A minibinder against a nuclear transport factor 2 family protein

The target is a nuclear transport factor 2 family protein from Pseudomonadota, and the sequence used here may be a single domain of it. The site combines helix, strand and loop residues, with aromatic and aliphatic side chains among charged and polar ones.

Target sequence: MTAEHMRRAIHAIFEAYQDDDRETVERYIAEDFSFTSPYDDAIDRAAYFERCWPNHKTLNSMAVERIFIDGDSAYVTYTGRNMSGRAFRNTEYFTFNGGKIASIEVYFGPEYKDGHMLPAEIRHPNRMN

Starting minibinder, 74 residues: MLTPENQELLDLAEAKAPELPGLVKEAREAMEANPDRDLSEPVMYNLMQFIADAETKEQRRKAVKVIIEIFSGN

Computed backbone of the complex, before any changes:
């Protein structure tokens, strides 16, 4: 899979996530897709759409900042704002196989409000997915 | 019957949006219709934060509507 195709897929996924476009996400991910975050350890495609996909409705915006590609893998840094106006910066690691996204792993950054980092909540995550 | 966490979210919505009893009722109905809805911790955290931080009538309405959308099997 070429670097150009991987960049296109990454941008399409982030756009589809913001646009409530599950059908597009389903076309870009593999049948055996695996998703990992601080709260979900290698969950499958069905579990991702039940548990995690709804989080897109809690965000106002996302912006992809950087894409670094190495072979059939990519690291993506991006910013987002939730509907409360809290900002965050995350990294996601993508793997590709057979022309599709095979896995995503999310690494959380902290939340910010009015330019100041918010302290992490002991009982609540400081990051959404 | 709501889970404790879903009841906490609904109680927060009722407390924060007393002028929107119809929408709050819709949120309860959506939750009761989908009692096995399995949402990740970030989703629940963000819903609670959105309603807790809503300062305008428009923000409060939007927060309750997002709860309805998510629990209705989006």

In the starting complex, the binder's loop from Arg37 to Glu41 lies against the target's Tyr39, Glu50, Arg51 and Pro54. Binder helix 3 runs from the target's Tyr39 and Phe108, past Asn55 and Thr58, to Met83, Ser84 and Arg86, while helix 4 meets the target around Lys57. All structures and outcomes are computed rather than measured, and reflect how a model judges each variant's interface. Each variant is made from and compared with the best design so far, called the parent.

The substitution L12V leaves the ranking about where it was. Position 12 is in binder helix 1, and neither leucine nor the smaller valine keeps a contact with the target. The parent is retained.

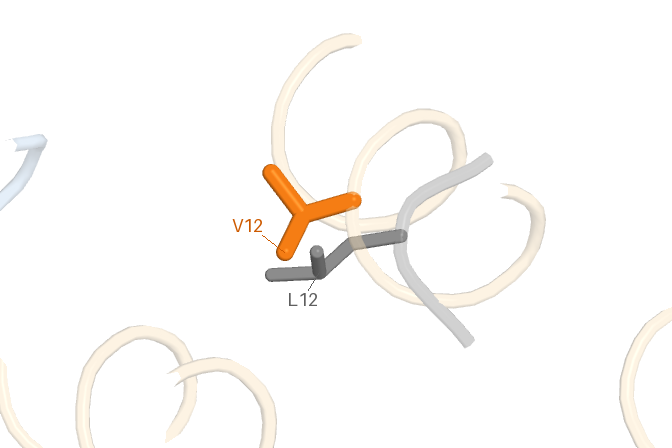
L12V has no target residue near enough to draw; close-ups show the old side chain in gray, the new one in orange and any target residues in blue. Dashes in these pictures mark polar contacts in a single prediction; the text goes by what most predictions agree on, which may be fewer bonds.

A15E, also in helix 1, is expected to have little effect on affinity. Neither side chain engages the target, and a new hydrogen bond elsewhere, from binder Tyr45 to target Arg86, brings no evident benefit. Ala15 stays.

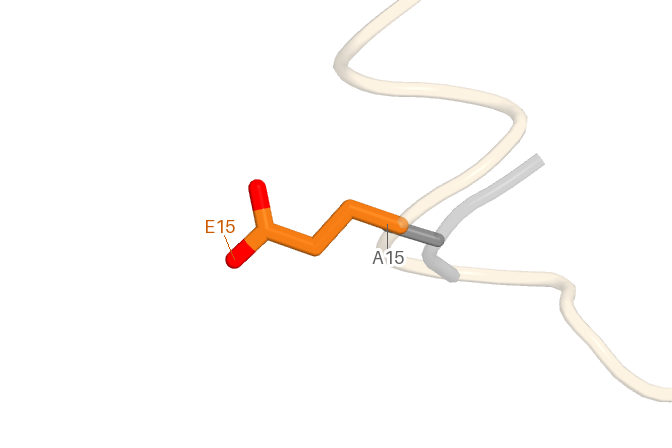
A15E, with no target residue close enough to be shown.

A variant combining D38N in the loop with P42E and V43E in helix 3 ranks far lower and is dropped. In the parent, Asp38 forms a salt bridge with target Arg51, Pro42 rests on target Tyr39 and Phe108, and Val43 lies against target Pro54 and Asn55. The model cannot place the variant reliably, so its contacts are unknown. Burying carboxylates on this largely nonpolar surface is a plausible cost, although the variant does not separate the three substitutions.

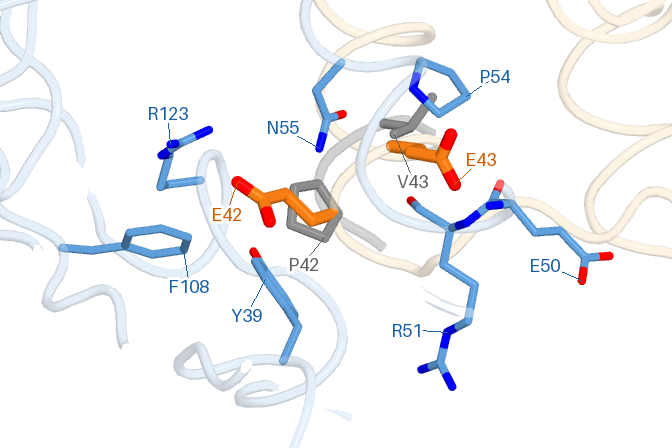
P42E and V43E, with target residues including Tyr39, Pro54, Asn55 and Phe108.

With L39Y, D53E and E69P together, the binder is much less likely to bind, by the model. The parent's Leu39 covers target Pro54, its Asp53 in helix 3 bonds to target Ser84 and Arg86, and its Glu69 pairs with target Lys57. Again no dependable arrangement of the complex emerges. Proline may disrupt helix 4, tyrosine may crowd the loop, or the longer glutamate may fit poorly. None is kept.

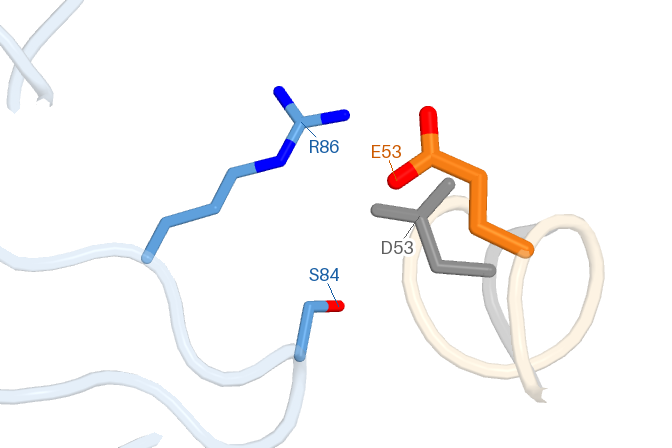
D53E beside target Ser84 and Arg86, with the variant superimposed on the parent's pose.

M48A, in helix 3, is expected to enhance affinity. Neither methionine nor alanine has a lasting contact with the target, so the contacts do not explain the gain. Alanine favors helices and might help support the neighboring interface residues. This variant becomes the parent.

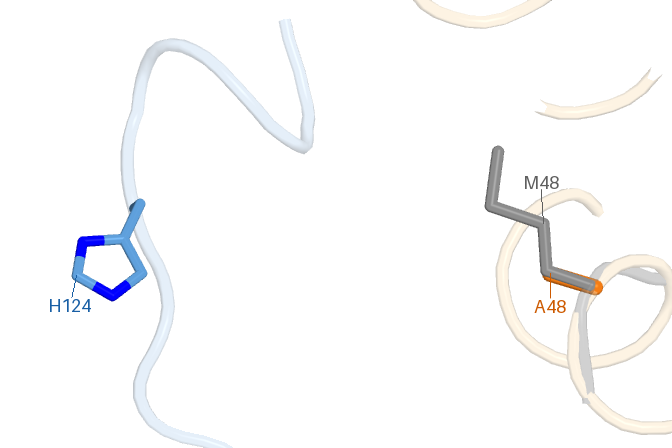
M48A, shown with target His124.

The loop substitution E41W ranks lower. Glu41 lies against target Tyr39 and Arg123 and forms a salt bridge with Arg51. Tryptophan still meets Tyr39 and reaches target Pro125, but cannot pair with a charge in the same way. Next door, binder Ser40 trades its hydrogen bond to the Arg51 backbone for one to target Asp40. The larger surface apparently does not repay these polar losses, and Glu41 stays.

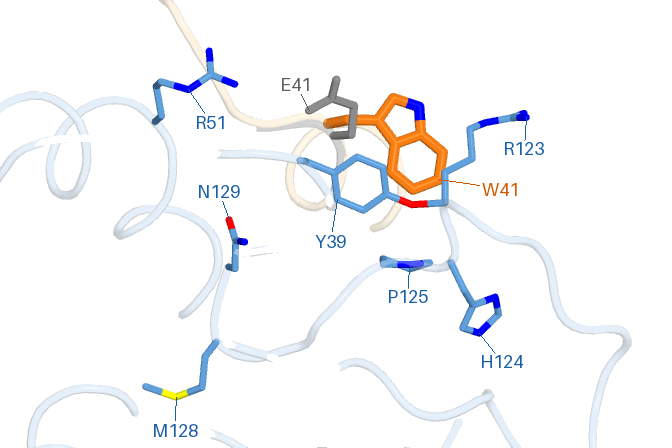
E41W among target residues including Tyr39, Arg51, Arg123 and Pro125.

F50W, in helix 3, makes the design more likely to bind, by the model. Phenylalanine touches target Met83, whereas the larger indole spans both Met83 and Thr58. Binder Gln49 loses a backbone hydrogen bond to target Ser84, but the broader packing seems to outweigh that loss. The parent now carries M48A and F50W.

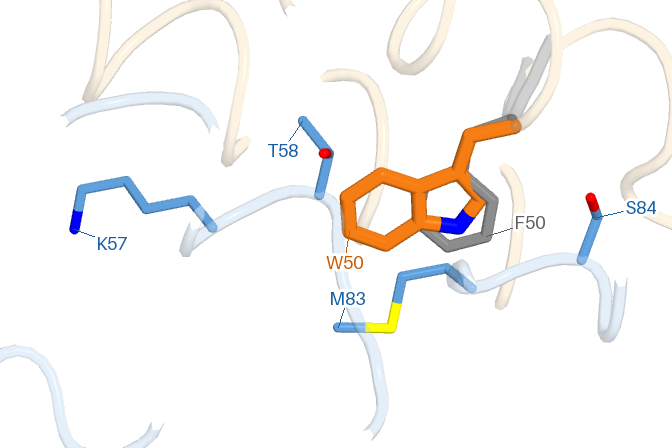
F50W with target Lys57, Thr58, Met83 and Ser84.

S40R is expected to reduce affinity sharply. The small serine in the binder's loop fits against target Arg51 and hydrogen bonds to its backbone. Arginine preserves the pairing between the main chains and gains a salt bridge with target Asp40, but it gives up the side-chain hydrogen bond and brings a positive charge close to Arg51. Binder Asp38 also comes away from target Glu50. Repulsion and a disturbed loop probably cost more than the new ion pair returns, so Ser40 is retained.

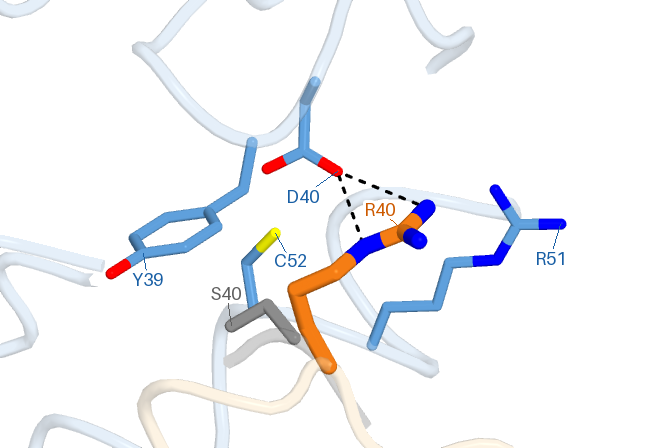
S40R with target Tyr39, Asp40, Arg51 and Cys52.

The combination of E8W, E41D and L47N ranks far below the parent and is discarded. In helix 1, Glu8 only grazes target His124 and Asn126, while tryptophan settles on Pro125. The shorter Asp41 still meets target Tyr39 but lacks the salt bridge that Glu41 makes, in this parent, with target Arg127. In helix 3, Leu47 sits against target Thr58, which asparagine hardly reaches. Binder Tyr45 also loses its hold on target Glu111. Any of these losses could contribute.

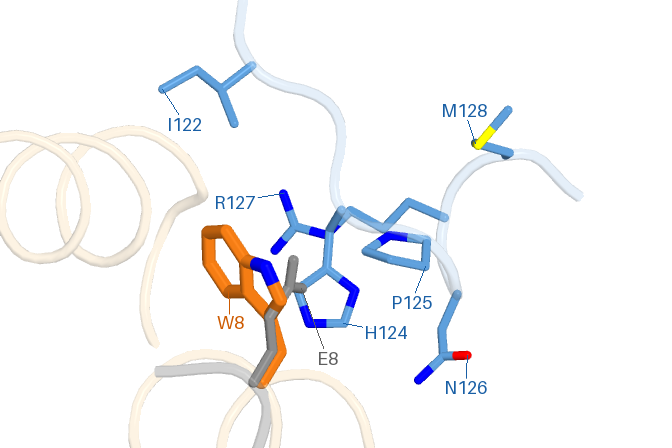
E8W beside target residues including His124, Pro125 and Asn126.

Together, E8A, R37P and D53R are expected to reduce affinity. Ala8 has no persistent contact, and Pro37 forfeits the hydrogen bond from Arg37 to the backbone of target Glu50. Arg53 still touches target Ser84, but loses the aspartate's hydrogen bond to it and the salt bridge to Arg86, placing a positive charge near target Arg86 and Lys113 instead. Both the charge reversal and the altered loop are reasonable suspects. The parent stands.

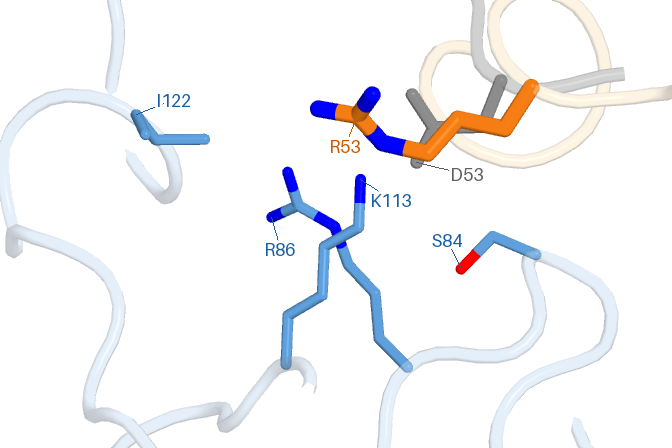
D53R with target Ser84, Arg86, Lys113 and Ile122.

The model finds a variant bearing R37Y, E41A and E69H much less likely to bind. Tyr37 leans on target Glu50 without the arginine's hydrogen bond, and Ala41 keeps contact with target Tyr39 but loses the salt bridge to Arg127. In helix 4, His69 replaces the ion pair to target Lys57 with a hydrogen bond and packing. The result suggests that neutral contacts substitute poorly for these charged residues as a group, and the variant is set aside.

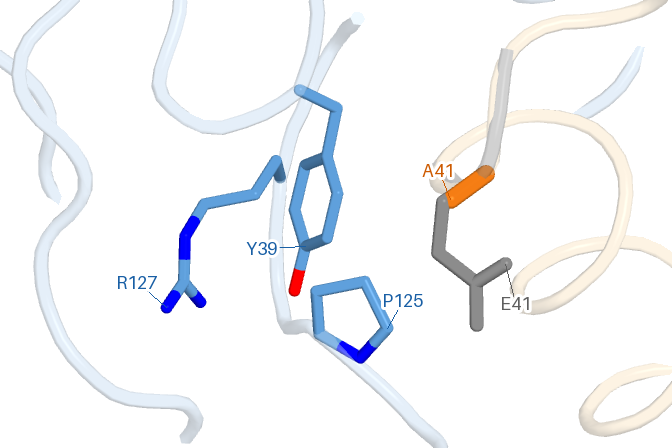
E41A with target Tyr39, Pro125 and Arg127.

A15E, now tried on the parent carrying M48A and F50W, again ranks about level. Position 15 still makes no stable contact with the target with either side chain, and alanine remains.

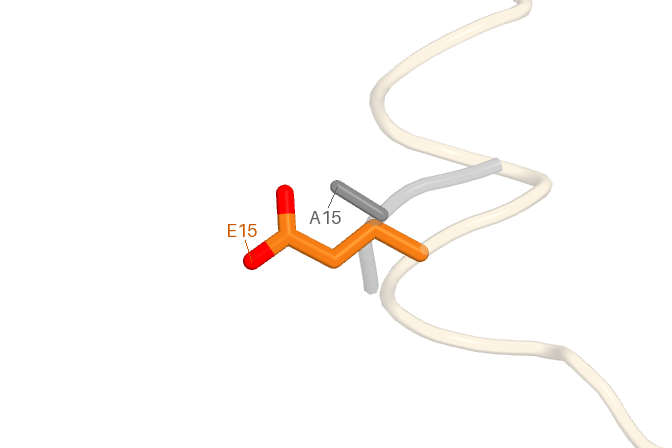
A15E in the later parent, with no target residue near enough to appear.

A large reduction in affinity is predicted for L39Q. Leucine in the binder's loop offers a nonpolar surface to the ring of target Pro54. Glutamine still touches Pro54, adds contact with Arg51 and hydrogen bonds to the backbone of Glu50, but binder Arg37 and Asp38 both lose their hydrogen bonds to that same glutamate. The amide appears to compete with its neighbors while matching the proline less well. Leu39 is kept.

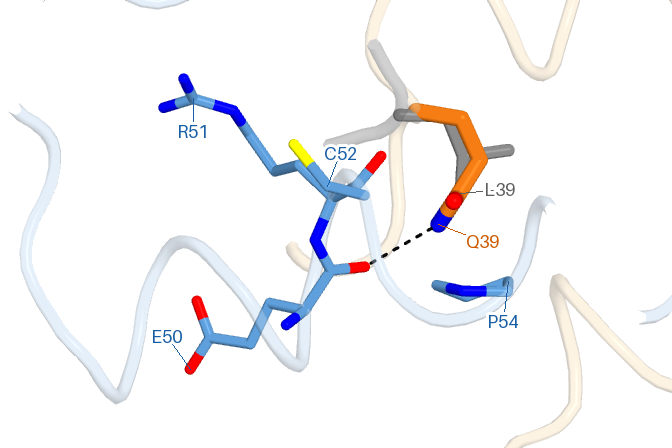
L39Q with target Glu50, Arg51, Cys52 and Pro54.

D38N alone is about as likely to bind as the parent, by the model. Aspartate forms a salt bridge with target Arg51 but sits near the like charge of target Glu50. Asparagine removes that repulsion and holds Arg51 through a hydrogen bond, so gain and loss may roughly cancel. The parent is unchanged.

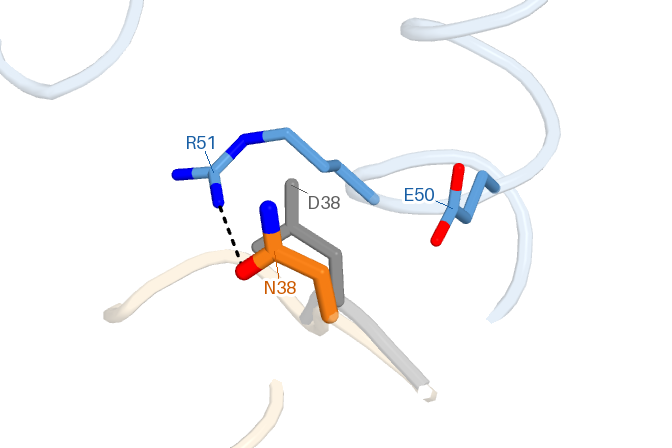
D38N with target Glu50 and Arg51.

When D38N is joined by E5A and P42L, the variant ranks higher. In helix 1, Ala5 brushes target Met128, where glutamate had no regular contact, and Asn38 again hydrogen bonds to target Arg51. At the start of helix 3, Leu42 keeps the proline's contacts with target Tyr39 and Phe108 and extends to Asn55. Elsewhere, binder Lys62 gains contact with target Met83, while hydrogen bonds to target Thr58 and Ser84 are lost. Fuller nonpolar packing by leucine is an attractive explanation, since D38N alone changes little, but P42L is never tested by itself. All three substitutions pass into the parent.

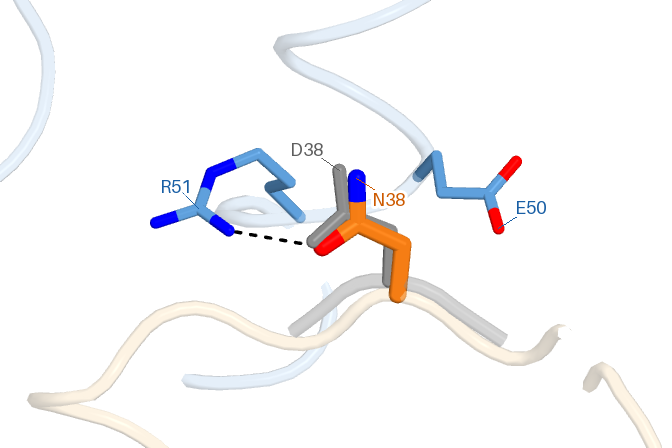
D38N in the triple variant, with target Glu50 and Arg51.

R37D, E41N and D53A in combination are expected to reduce affinity greatly. In this parent, Arg37 holds target Glu50 by a hydrogen bond and a salt bridge, whereas aspartate makes no sustained contact. Asn41 stays on target Tyr39 but loses the ion pair with Arg51, and Ala53 stays on target Ser84 but loses those with Arg86 and Lys113. The collective loss of complementary charge probably accounts for the fall, and the variant is not adopted.

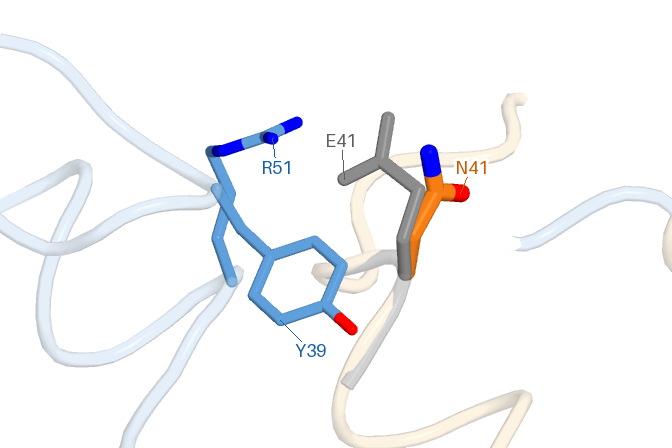
E41N with target Tyr39 and Arg51.

The best design overall carries E5A, D38N, P42L, M48A and F50W. It ranks far higher than the starting minibinder, and its interface is predicted with confidence.

Final sequence: MLTPANQELLDLAEAKAPELPGLVKEAREAMEANPDRNLSELVMYNLAQWIADAETKEQRRKAVKVIIEIFSGN

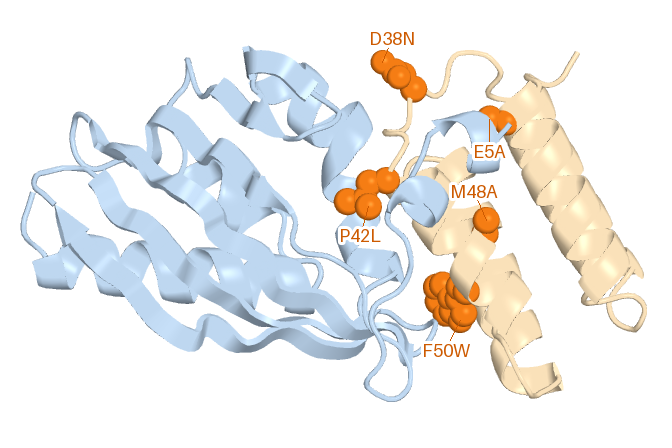
The whole final complex, with the target in pale blue, the binder in pale orange and side chains that differ from the start as orange spheres.

For this target, the predictions favor a nonpolar face on binder helix 3. Leu42 lies on target Tyr39 and Phe108, Val43 on Pro54 and Leu47 on Thr58, and a large aromatic side chain at position 50 spans Thr58 and Met83. Of these, only Trp50 is supported by a single substitution. Alanine is also preferred to methionine at position 48, for reasons the contacts do not reveal. In the binder's loop, the model favors nonpolar Leu39 against target Pro54, a small hydrogen bond donor such as Ser40 against Arg51, and glutamate at position 41 near the target's arginines. Position 38 accepts either aspartate or asparagine.

Around this core, the favored designs match the target's charges, with binder Arg37 at Glu50, Asp53 at Arg86 and Lys113, and Glu69 at Lys57, although that evidence comes from combined substitutions. The predictions argue against arginine at position 40, glutamine at 39 and tryptophan at 41, even though each adds contacts of its own. More tentatively, they discourage carboxylates at positions 42 and 43, a positive charge at 53 and proline within helix 4. The substitutions tried at positions 12 and 15, away from the interface, are predicted to make little difference.